The target is the protein ApaG from Burkholderiales, or possibly one domain of it: MQHPTLHVDVHTHYLPHQSSPAQSQYRFAYTVRITNQGAQAAQIIARHWWIEDANNRTEQVRGLGIVGEQPLLEPGETYEYTSGCALQTPQGQMRGHYLCVTDEGDVFECAIAPFEFNTTAQDNVAEIHSPNQEARVLH

The starting design is a helical minibinder of 88 residues: SLRKFRLKIAELEEQISLLIVQLKVFVKTLNRLADAIKAGDKEQAEYYYERAKRQIGSREEQVAKILEVAGEVLEAAAEAIASGGSLD

The two are predicted to dock like this:
Amino acid sequence: MQHPTLHVDVHTHYLPHQSSPAQSQYRFAYTVRITNQGAQAAQIIARHWWIEDANNRTEQVRGLGIVGEQPLLEPGETYEYTSGCALQTPQGQMRGHYLCVTDEGDVFECAIAPFEFNTTAQDNVAEIHSPNQEARVLH
Amino acid sequence: SLRKFRLKIAELEEQISLLIVQLKVFVKTLNRLADAIKAGDKEQAEYYYERAKRQIGSREEQVAKILEVAGEVLEAAAEAIASGGSLD
């Protein structure tokens, strides 16, 4: 069974005007660009994130959709969105996956390799591939 | 804990959403089958019939998974009730 290859790029940047370092409040934006490089349409159903700060404290976030939508990506289409992340440290990382369904009803995960947040870098760019996604047949 | 309970609810919503999307794809395939039958296009009708069979063939296991997750939600609820709503 053939699955779409979703290519994911993530850019992060620090939001100093929305942060309060004296109160250990560091806010970041991350912009995700998802491109369907495969031959099948795929719908993004849900997201699951693990967010880890510099003190190894981990938080999970999961829910349906992305910013209230479950986009259907035709071959060649790109979907882009920006969201926020709050940390108690000036550095951290985020990883996870999107849960997706092909236009033939097959479920797969689009894995997102860890990407970094920090207050001292310019825009952080992580090129994230979801190559060799195995079909997960939900019986 | 309350956090664990909420995470399990989210998992149940994910599984239900998956099944809904898969059933909509199945219905779409059935409508294409009906169109092929109406057109007398036997080759296309056989193609969509076989596709529809593949699409529905594993749904018993998917329903079982939903019921398993629903049970886990209730277990997490019981733990949250016992802990007085602790967020850990």

The site is mostly beta strand. Target residues Ile45, Leu99, Val101 and Val107 form a hydrophobic patch, with Arg62 and Leu64 toward one end and an acidic stretch from Asp103 to Asp106 toward the other. The binder lays its first helix across this surface, and its second helix meets the acidic end.

All structures and binding outcomes here are computed, and none has been measured. Each mutant is built from and compared with the incumbent, the best design up to that point. Replacements always refer to the binder.

Does Gln15Glu + Glu60Tyr reduce the binder's hold on the target? Neither original residue has a steady contact there. No, the predicted hold is about the same. The new side chains make no lasting contact either, which probably explains the indifference, and the starting design remains the incumbent.

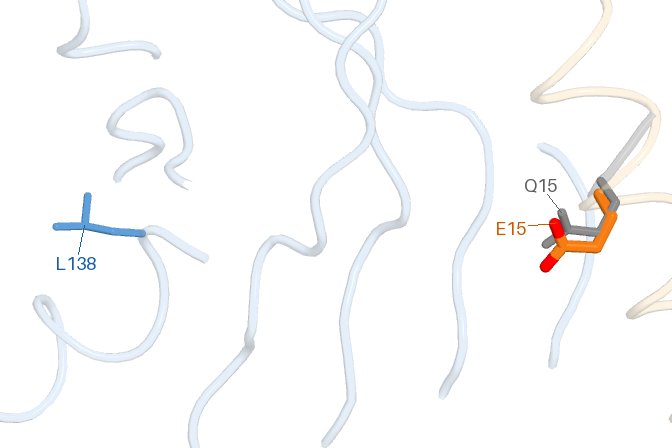
Gln15Glu near target Leu138, with the old side chain in gray, the new one in orange and the target's residues in blue. Dashes in these pictures mark polar contacts in a single prediction; the description keeps to bonds found in a majority of the models.

Does Arg3Lys impair binding? Arg3 only grazes the target's Glu59. No, predicted binding is left essentially intact. Lysine keeps the positive charge and loses a marginal contact that apparently contributes little. The incumbent stays.

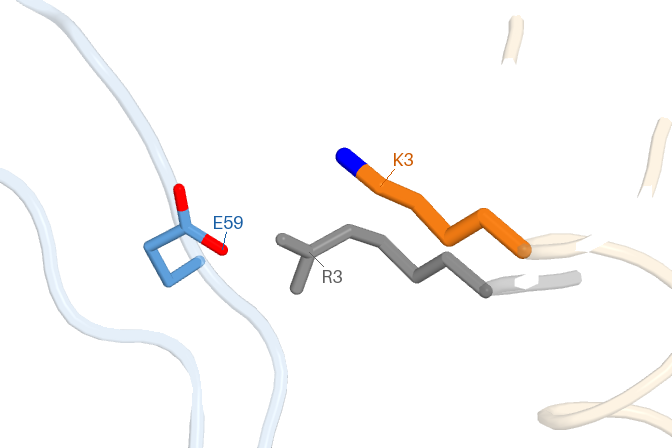
Arg3Lys beside target Glu59.

What is the expected affinity change for Val21Asp? Val21, on the first helix, rests against the target's Ile45 and Val101. A decrease is predicted, and the mutant cannot be placed reliably on the target. Pressing a carboxylate against hydrophobic side chains would strip away its water and offer no partner in return, a likely reason for the loss.

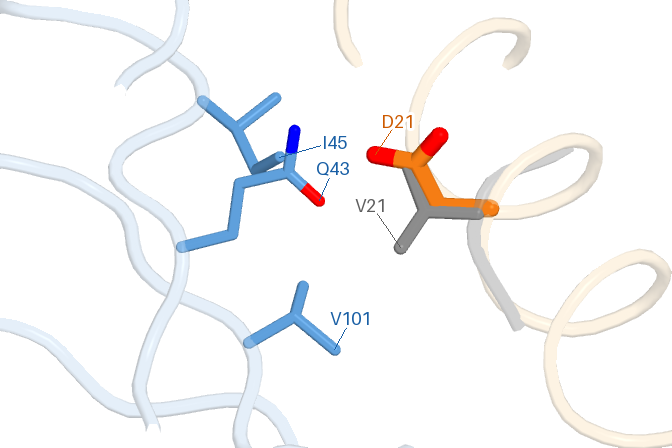
Val21Asp, laid onto the earlier design's pose, with target Gln43, Ile45 and Val101.

Is Leu7Asn bad news for binding? Leu7 leans on the target's Arg62. No, the prediction is neutral. Asparagine only brushes target Gln60 and Arg62, so a large hydrophobic side chain seems dispensable here, at least in this design. The replacement is not kept.

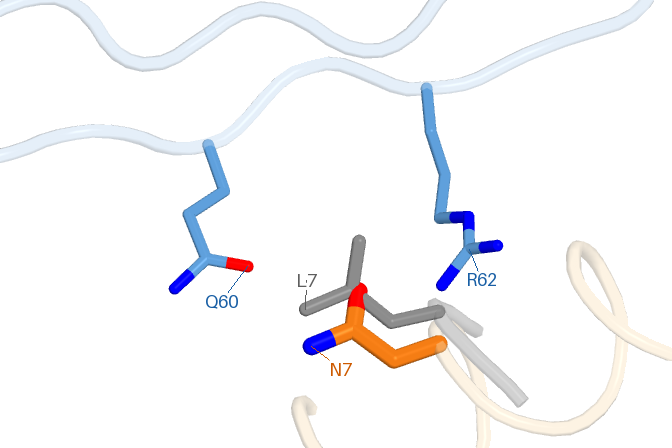
Leu7Asn with target Gln60 and Arg62.

Would Ser58Asp + Glu60Lys make the binder better? Both positions lie on the second helix, without steady target contacts. Probably not; predicted binding looks unchanged. Neither new residue engages the target, and although binder Leu18 slips off target Ile45, the incumbent is neither beaten nor clearly ahead.

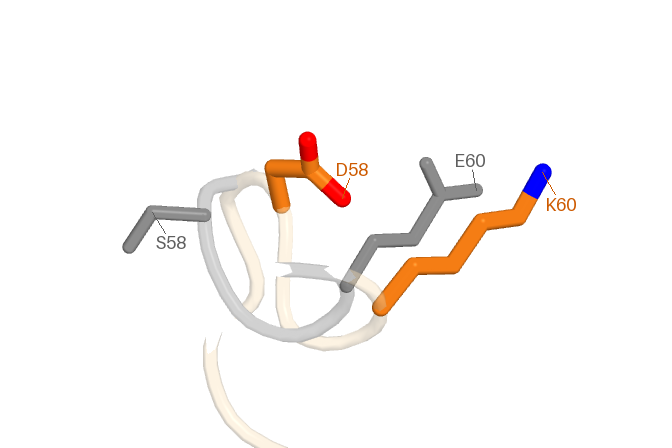
Ser58Asp + Glu60Lys, with the old binder laid onto the new pose and no target residue close enough to draw.

Does Glu13Gln + Glu14Tyr + Gln15Leu strengthen the hold? Glu13 lies against the target's Leu64, Glu14 touches Ala46 and forms a salt bridge with Arg62, and Gln15 has no steady partner. No, predicted binding gets weaker, and the pose becomes uncertain. Tyrosine cannot supply that salt bridge, which is a plausible cause, though the three replacements cannot be separated.

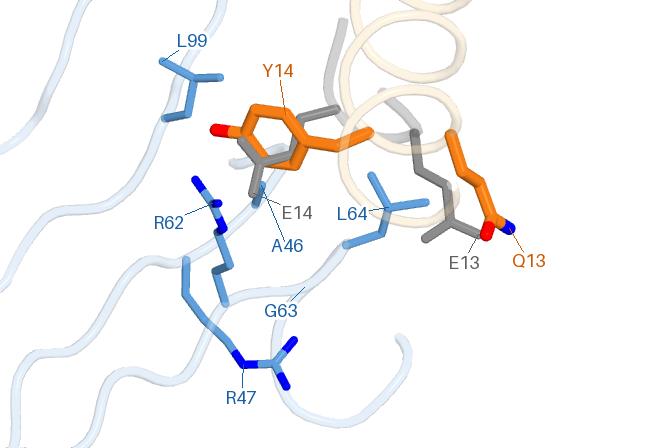
Glu14Tyr and Glu13Gln with target residues including Ala46, Arg62 and Leu64.

Does Leu18Ala + Val25Phe loosen the binder's grip? Leu18 covers the target's Ile45, Leu99 and Val107, while Val25 meets Asp103 and Glu104. No, the modelled grip becomes firmer, and this mutant is the new incumbent.

Ala18 only skims the hydrophobic patch, but the Phe25 ring lies against target Val101, Thr102 and Asp103. Binder Glu14 gains a hydrogen bond to the backbone of target Gly63, Gln22 reaches target Val107, and Arg51 forms a salt bridge with target Asp103. Shrinking one side chain while enlarging another may let the helix settle better, but the credit belongs to the pair.

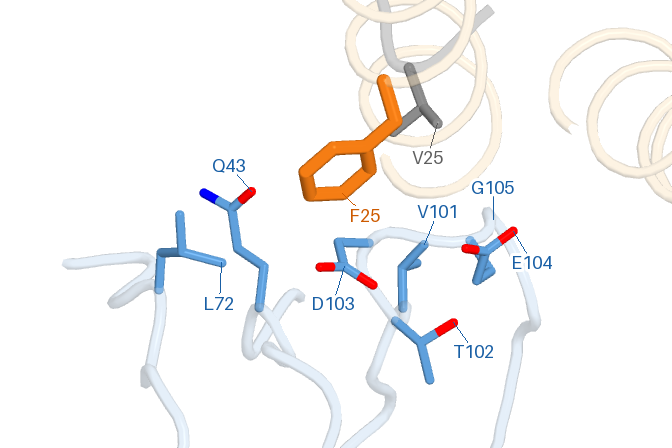
Val25Phe with target residues including Val101, Thr102 and Asp103.

Does Glu13Tyr + Gln15Ile + Ala18Phe impair binding? Glu13 sits against the target's Leu64, and Gln15 and Ala18 lightly touch the hydrophobic patch. Yes, predicted binding is badly impaired, with no trustworthy pose. A ring at position 18 may be too bulky for the space beneath the helix, though the other replacements could share the blame.

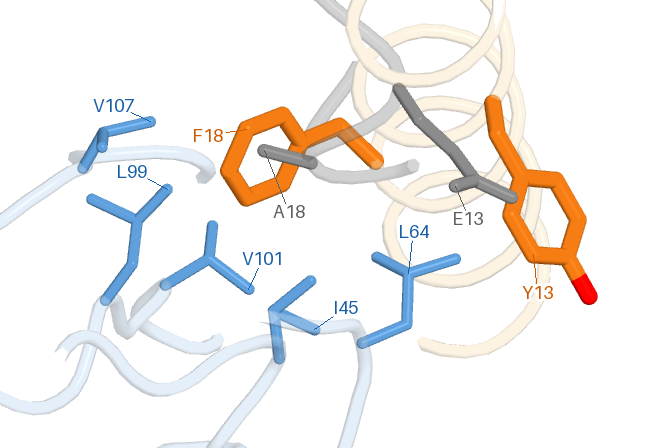
Ala18Phe and Glu13Tyr with target Ile45, Leu64, Leu99, Val101 and Val107.

How is affinity expected to change with Ser58His? Ser58 has no steady contact with the target. A large increase is predicted, and the mutant becomes the incumbent.

Histidine reaches target Gly105 and Asp106 and hydrogen bonds to the latter, while binder Ala18 and Gln62 close in on target Val107. As the only replacement, it earns the credit. A longer side chain with a hydrogen bond donor apparently spans a gap that serine, and the earlier aspartate, left open.

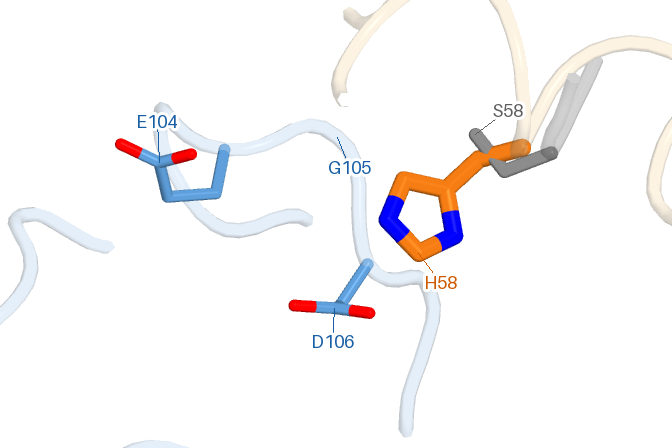
Ser58His with target Glu104, Gly105 and Asp106.

Is Leu7Thr + Glu11Gly + Ser17Ile bad news for binding? Leu7 contacts the target's Gln60 and Arg62, Glu11 now has a salt bridge to Arg62, and Ser17 grazes Ile45, Leu64 and Gln70. Yes, predicted binding suffers greatly.

Ile17 does nestle against target Ile45 and Leu64, but Thr7 and Gly11 scarcely reach Arg62, and binder Glu14 loses its hold on target Gly63. Glycine removes a charge and tends to destabilize helices, making it a reasonable suspect.

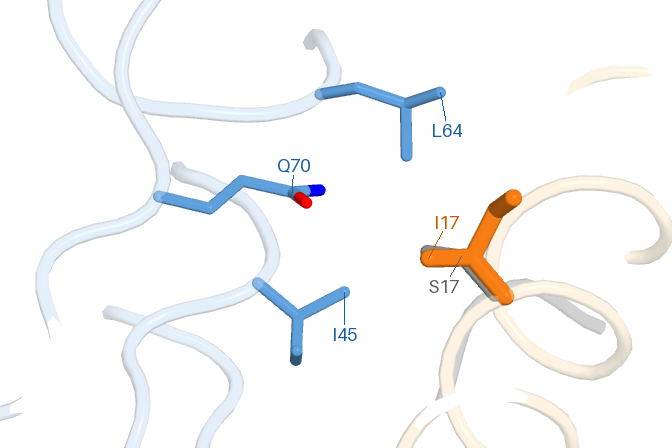
Ser17Ile with target Ile45, Leu64 and Gln70.

Would Leu7Tyr + Phe25Tyr + Arg51Glu improve the binder? Leu7 rests on the target's Gln60 and Arg62, Phe25 touches Leu72 and the run from Val101 to Asp103, and Arg51 pairs with Asp103 and Glu104. Probably not; it looks far worse in the prediction, and no dependable pose emerges. Glutamate would face two like charges, so repulsion is a likely contributor, while the tyrosines' effects remain unknown.

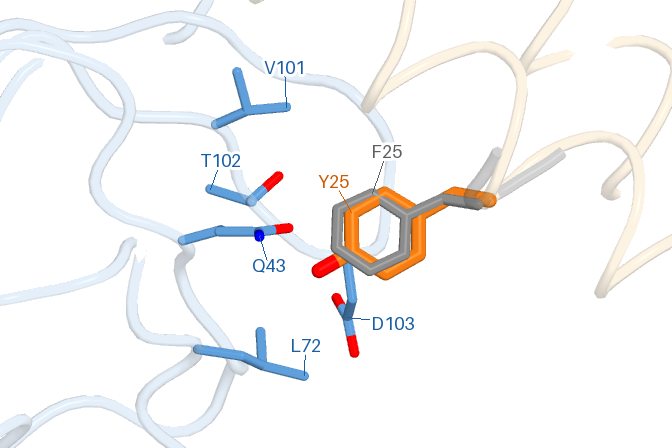
Phe25Tyr with target Gln43, Leu72, Val101, Thr102 and Asp103.

Does Ser17Ala + Arg54Ile + His58Asn strengthen binding? Ser17 makes only glancing contacts, Arg54 has a salt bridge to the target's Glu104, and His58 engages Gly105 and Asp106. No, binding is predicted to be much weaker.

Ala17 touches target Leu64, but Ile54 finds no partner and Asn58 hardly reaches the target. Binder Arg51 also loses its bridge to target Asp103. The second helix seems to have let go of much of the acidic stretch.

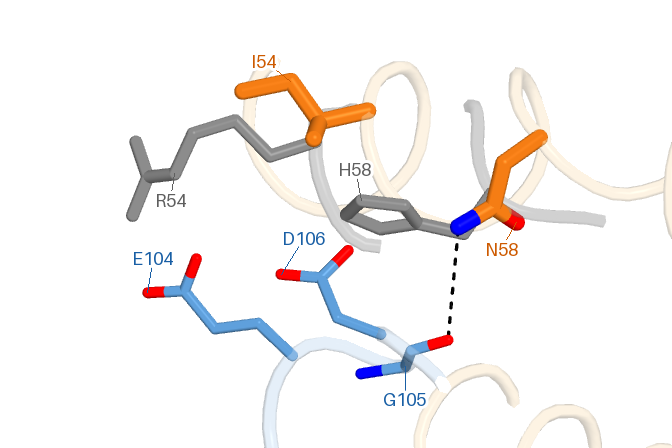
His58Asn and Arg54Ile with target Glu104, Gly105 and Asp106.

Does Phe25Leu + Tyr49His + Gln55Met reduce the hold? Phe25 spreads across the target's Leu72, Val101, Thr102 and Asp103, Tyr49 has no steady contact, and Gln55 touches Glu104 and hydrogen bonds to the Asp103 backbone. Yes, the computed hold is greatly reduced.

Leu25 keeps only target Asp103, Met55 keeps Glu104 but loses the hydrogen bond, and His49 stays out of contact. Leucine probably cannot cover the surface that the flat ring does, although that replacement is not tested alone.

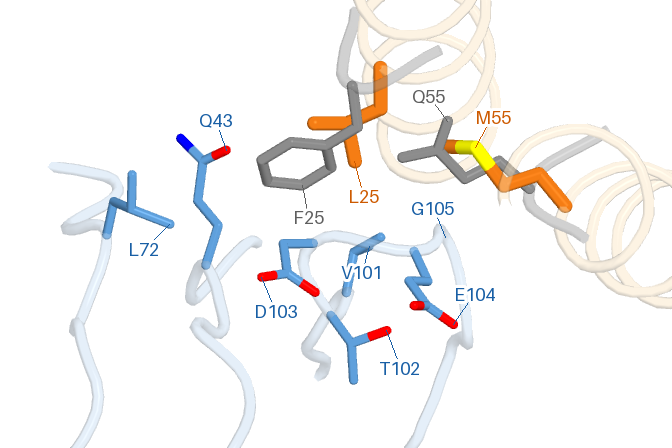
Phe25Leu and Gln55Met with target residues including Leu72, Val101, Asp103 and Glu104.

Does Gln15Arg + Arg51Met + His58Arg impair binding? Gln15 grazes the target's Leu99, Arg51 bridges to Asp103 and Glu104, and His58 hydrogen bonds to Asp106. Yes, the predicted impairment is severe.

Arg58 looks well placed, with a salt bridge to target Asp106 and a hydrogen bond to the Glu104 backbone, and Arg15 makes only faint contacts. Met51 still touches Glu104 but cannot pair with its charge. That loss may outweigh anything gained at position 58.

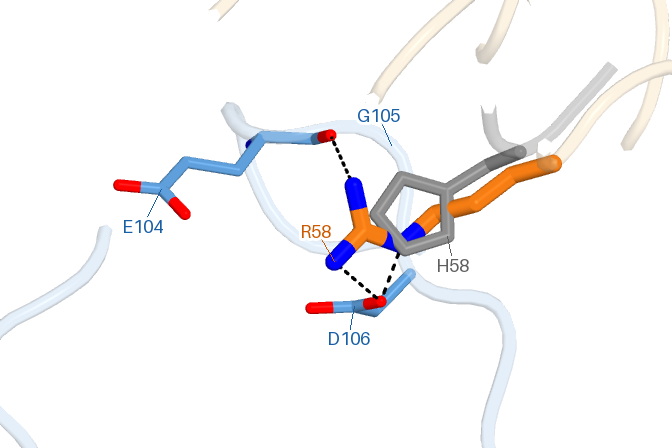
His58Arg with target Glu104, Gly105 and Asp106.

What affinity change is expected for Leu7Ala + Ala18Pro + Arg51His? Leu7 meets the target's Gln60 and Arg62, Ala18 sits against Val107, and Arg51 pairs with Asp103 and Glu104. A large decrease is predicted, and the binder's placement is uncertain. Proline could kink the first helix in mid-interface, and histidine is a short, mostly neutral substitute for arginine. Either might be responsible.

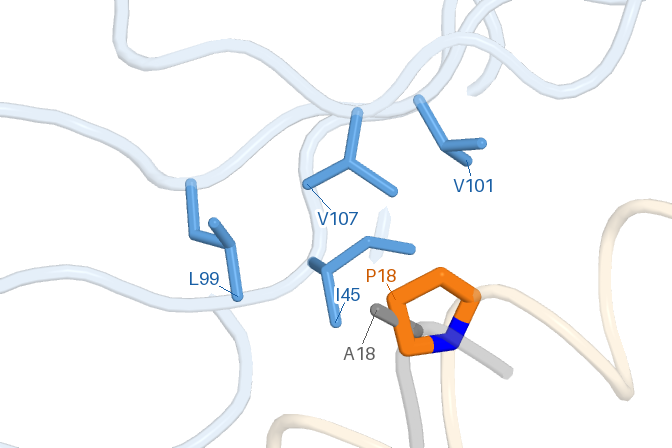
Ala18Pro with target Ile45, Leu99, Val101 and Val107.

Is Tyr49Leu + Gly57Pro + His58Lys bad news for binding? Of the original residues, only His58 steadily touches the target, at Gly105 and Asp106. No, it is good news: predicted binding rises, and this mutant takes over as incumbent.

Lys58 preserves those contacts, forms a salt bridge with target Asp106 and hydrogen bonds to the Glu104 backbone. Arginine did likewise, but here Arg51 is still present. Leu49 and Pro57 make no steady contact, yet could influence the binder's shape, so lysine cannot claim the gain alone.

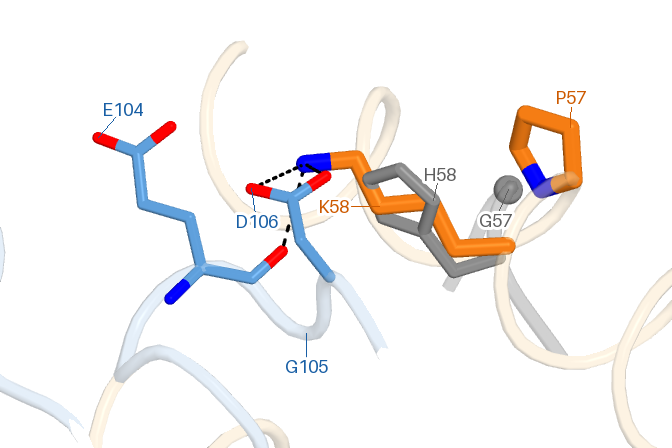
His58Lys and Gly57Pro with target Glu104, Gly105 and Asp106.

Would Gln62Trp make the binder better? The binder's Gln62 just brushes the target's Val107. Probably not; predicted binding looks far worse. Tryptophan does lie against Val107, but binder Glu11 loses its salt bridge to target Arg62, and binder Gln55 leaves target Glu104. The bulky ring may shift the whole binder, disturbing both ends for one local gain.

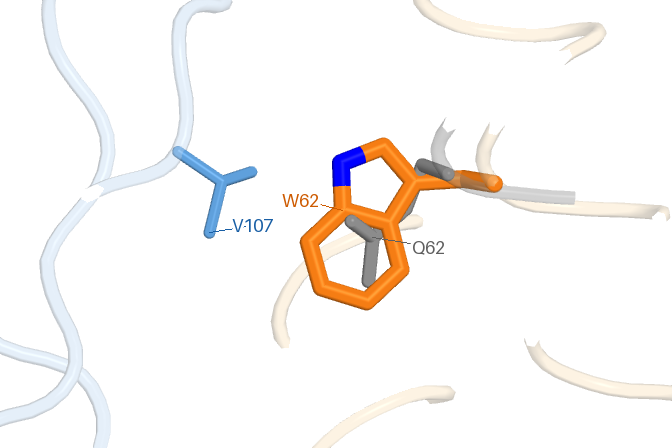
Gln62Trp with target Val107.

Does Leu7Ala + Gln55Lys + Gln62Val strengthen the hold? Leu7 contacts the target's Gln60 and Arg62, Gln55 touches Glu104, and binder Gln62 skims Val107. No, the modelled hold gets much weaker.

Lys55 adds a hydrogen bond to the target's Asp103 backbone, but Ala7 retains little contact and Val62 none that lasts. Binder Glu11 comes away from target Arg62, and Glu14 loses its bond to the Gly63 backbone. Loosening at that end may explain the drop.

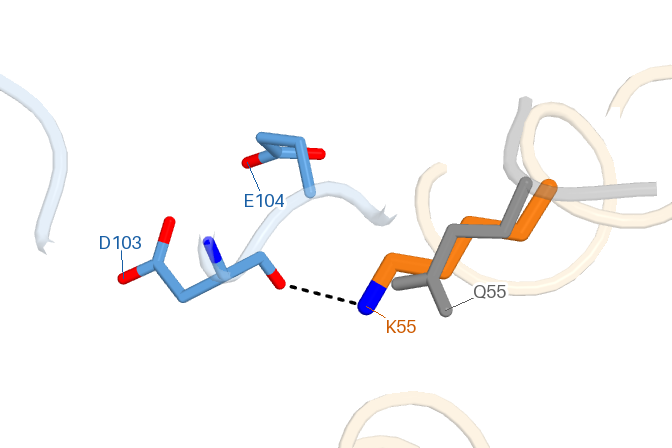
Gln55Lys with target Asp103 and Glu104.

Does Glu13Lys + Glu14Tyr reduce the binder's hold? Glu13 lies on the target's Leu64, while Glu14 touches Ala46, Gly63 and Leu64, hydrogen bonds to the Gly63 backbone and bridges to Arg62. Yes, the predicted hold is reduced.

Lys13 keeps its contact, and Tyr14 preserves the packing and hydrogen bond, but the salt bridge is gone. Both mutants carrying Tyr14 fare worse, suggesting that the charge matters, though both also change position 13.

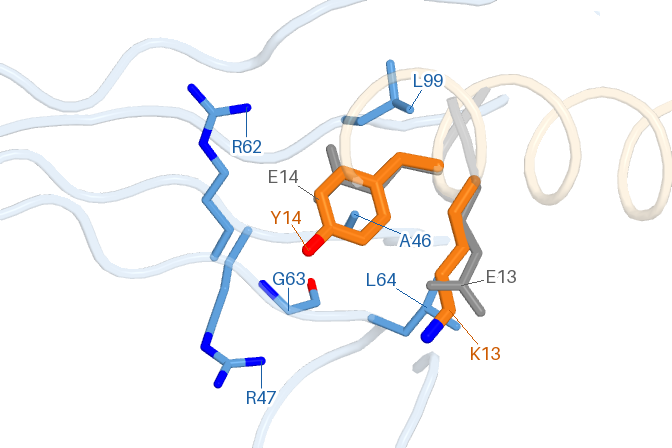
Glu14Tyr and Glu13Lys with target residues including Ala46, Arg62, Gly63 and Leu64.

The best design overall carries Leu18Ala + Val25Phe + Tyr49Leu + Gly57Pro + Ser58Lys. Its interface is modelled with confidence, and it is predicted to bind far better than the starting design.

Its sequence is: SLRKFRLKIAELEEQISALIVQLKFFVKTLNRLADAIKAGDKEQAEYYLERAKRQIPKREEQVAKILEVAGEVLEAAAEAIASGGSLD

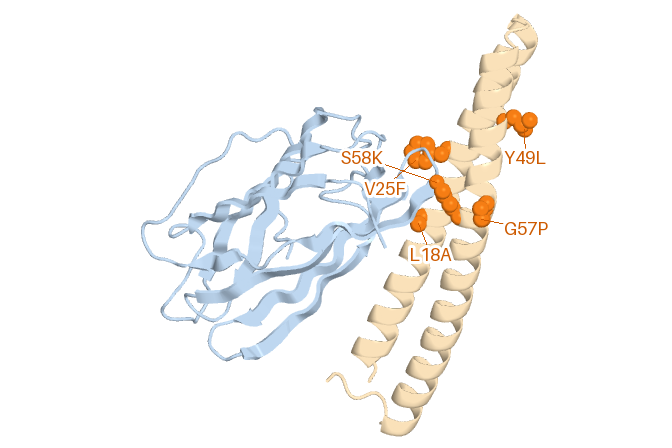
The final complex, with the target in pale blue, the binder in pale orange and the side chains that differ from the start as orange spheres.

For this target, the predictions favor a binder with a hydrophobic middle and oppositely charged ends. In the middle, they favor nonpolar Val21 against the target's Ile45 and Val101, and a small Ala18 paired with a Phe25 ring that spreads toward target Leu72 and Asp103. Binder Gln22 adds a hydrogen bond to the target's Gly105 backbone.

At one end, binder Glu11 and Glu14 supply negative charge for target Arg62. At the other, binder Arg51 and Arg54 meet target Asp103 and Glu104, and position 58 does best with a side chain long enough to donate a hydrogen bond to the acidic stretch, such as histidine or lysine.

The clearest things to avoid, each tested alone, are aspartate at binder position 21 and tryptophan at 62. Combined replacements also argue, less directly, against phenylalanine or proline at 18, giving up Phe25, and removing the charges at either end. A new local contact is seldom predicted to pay when established salt bridges are lost along the way.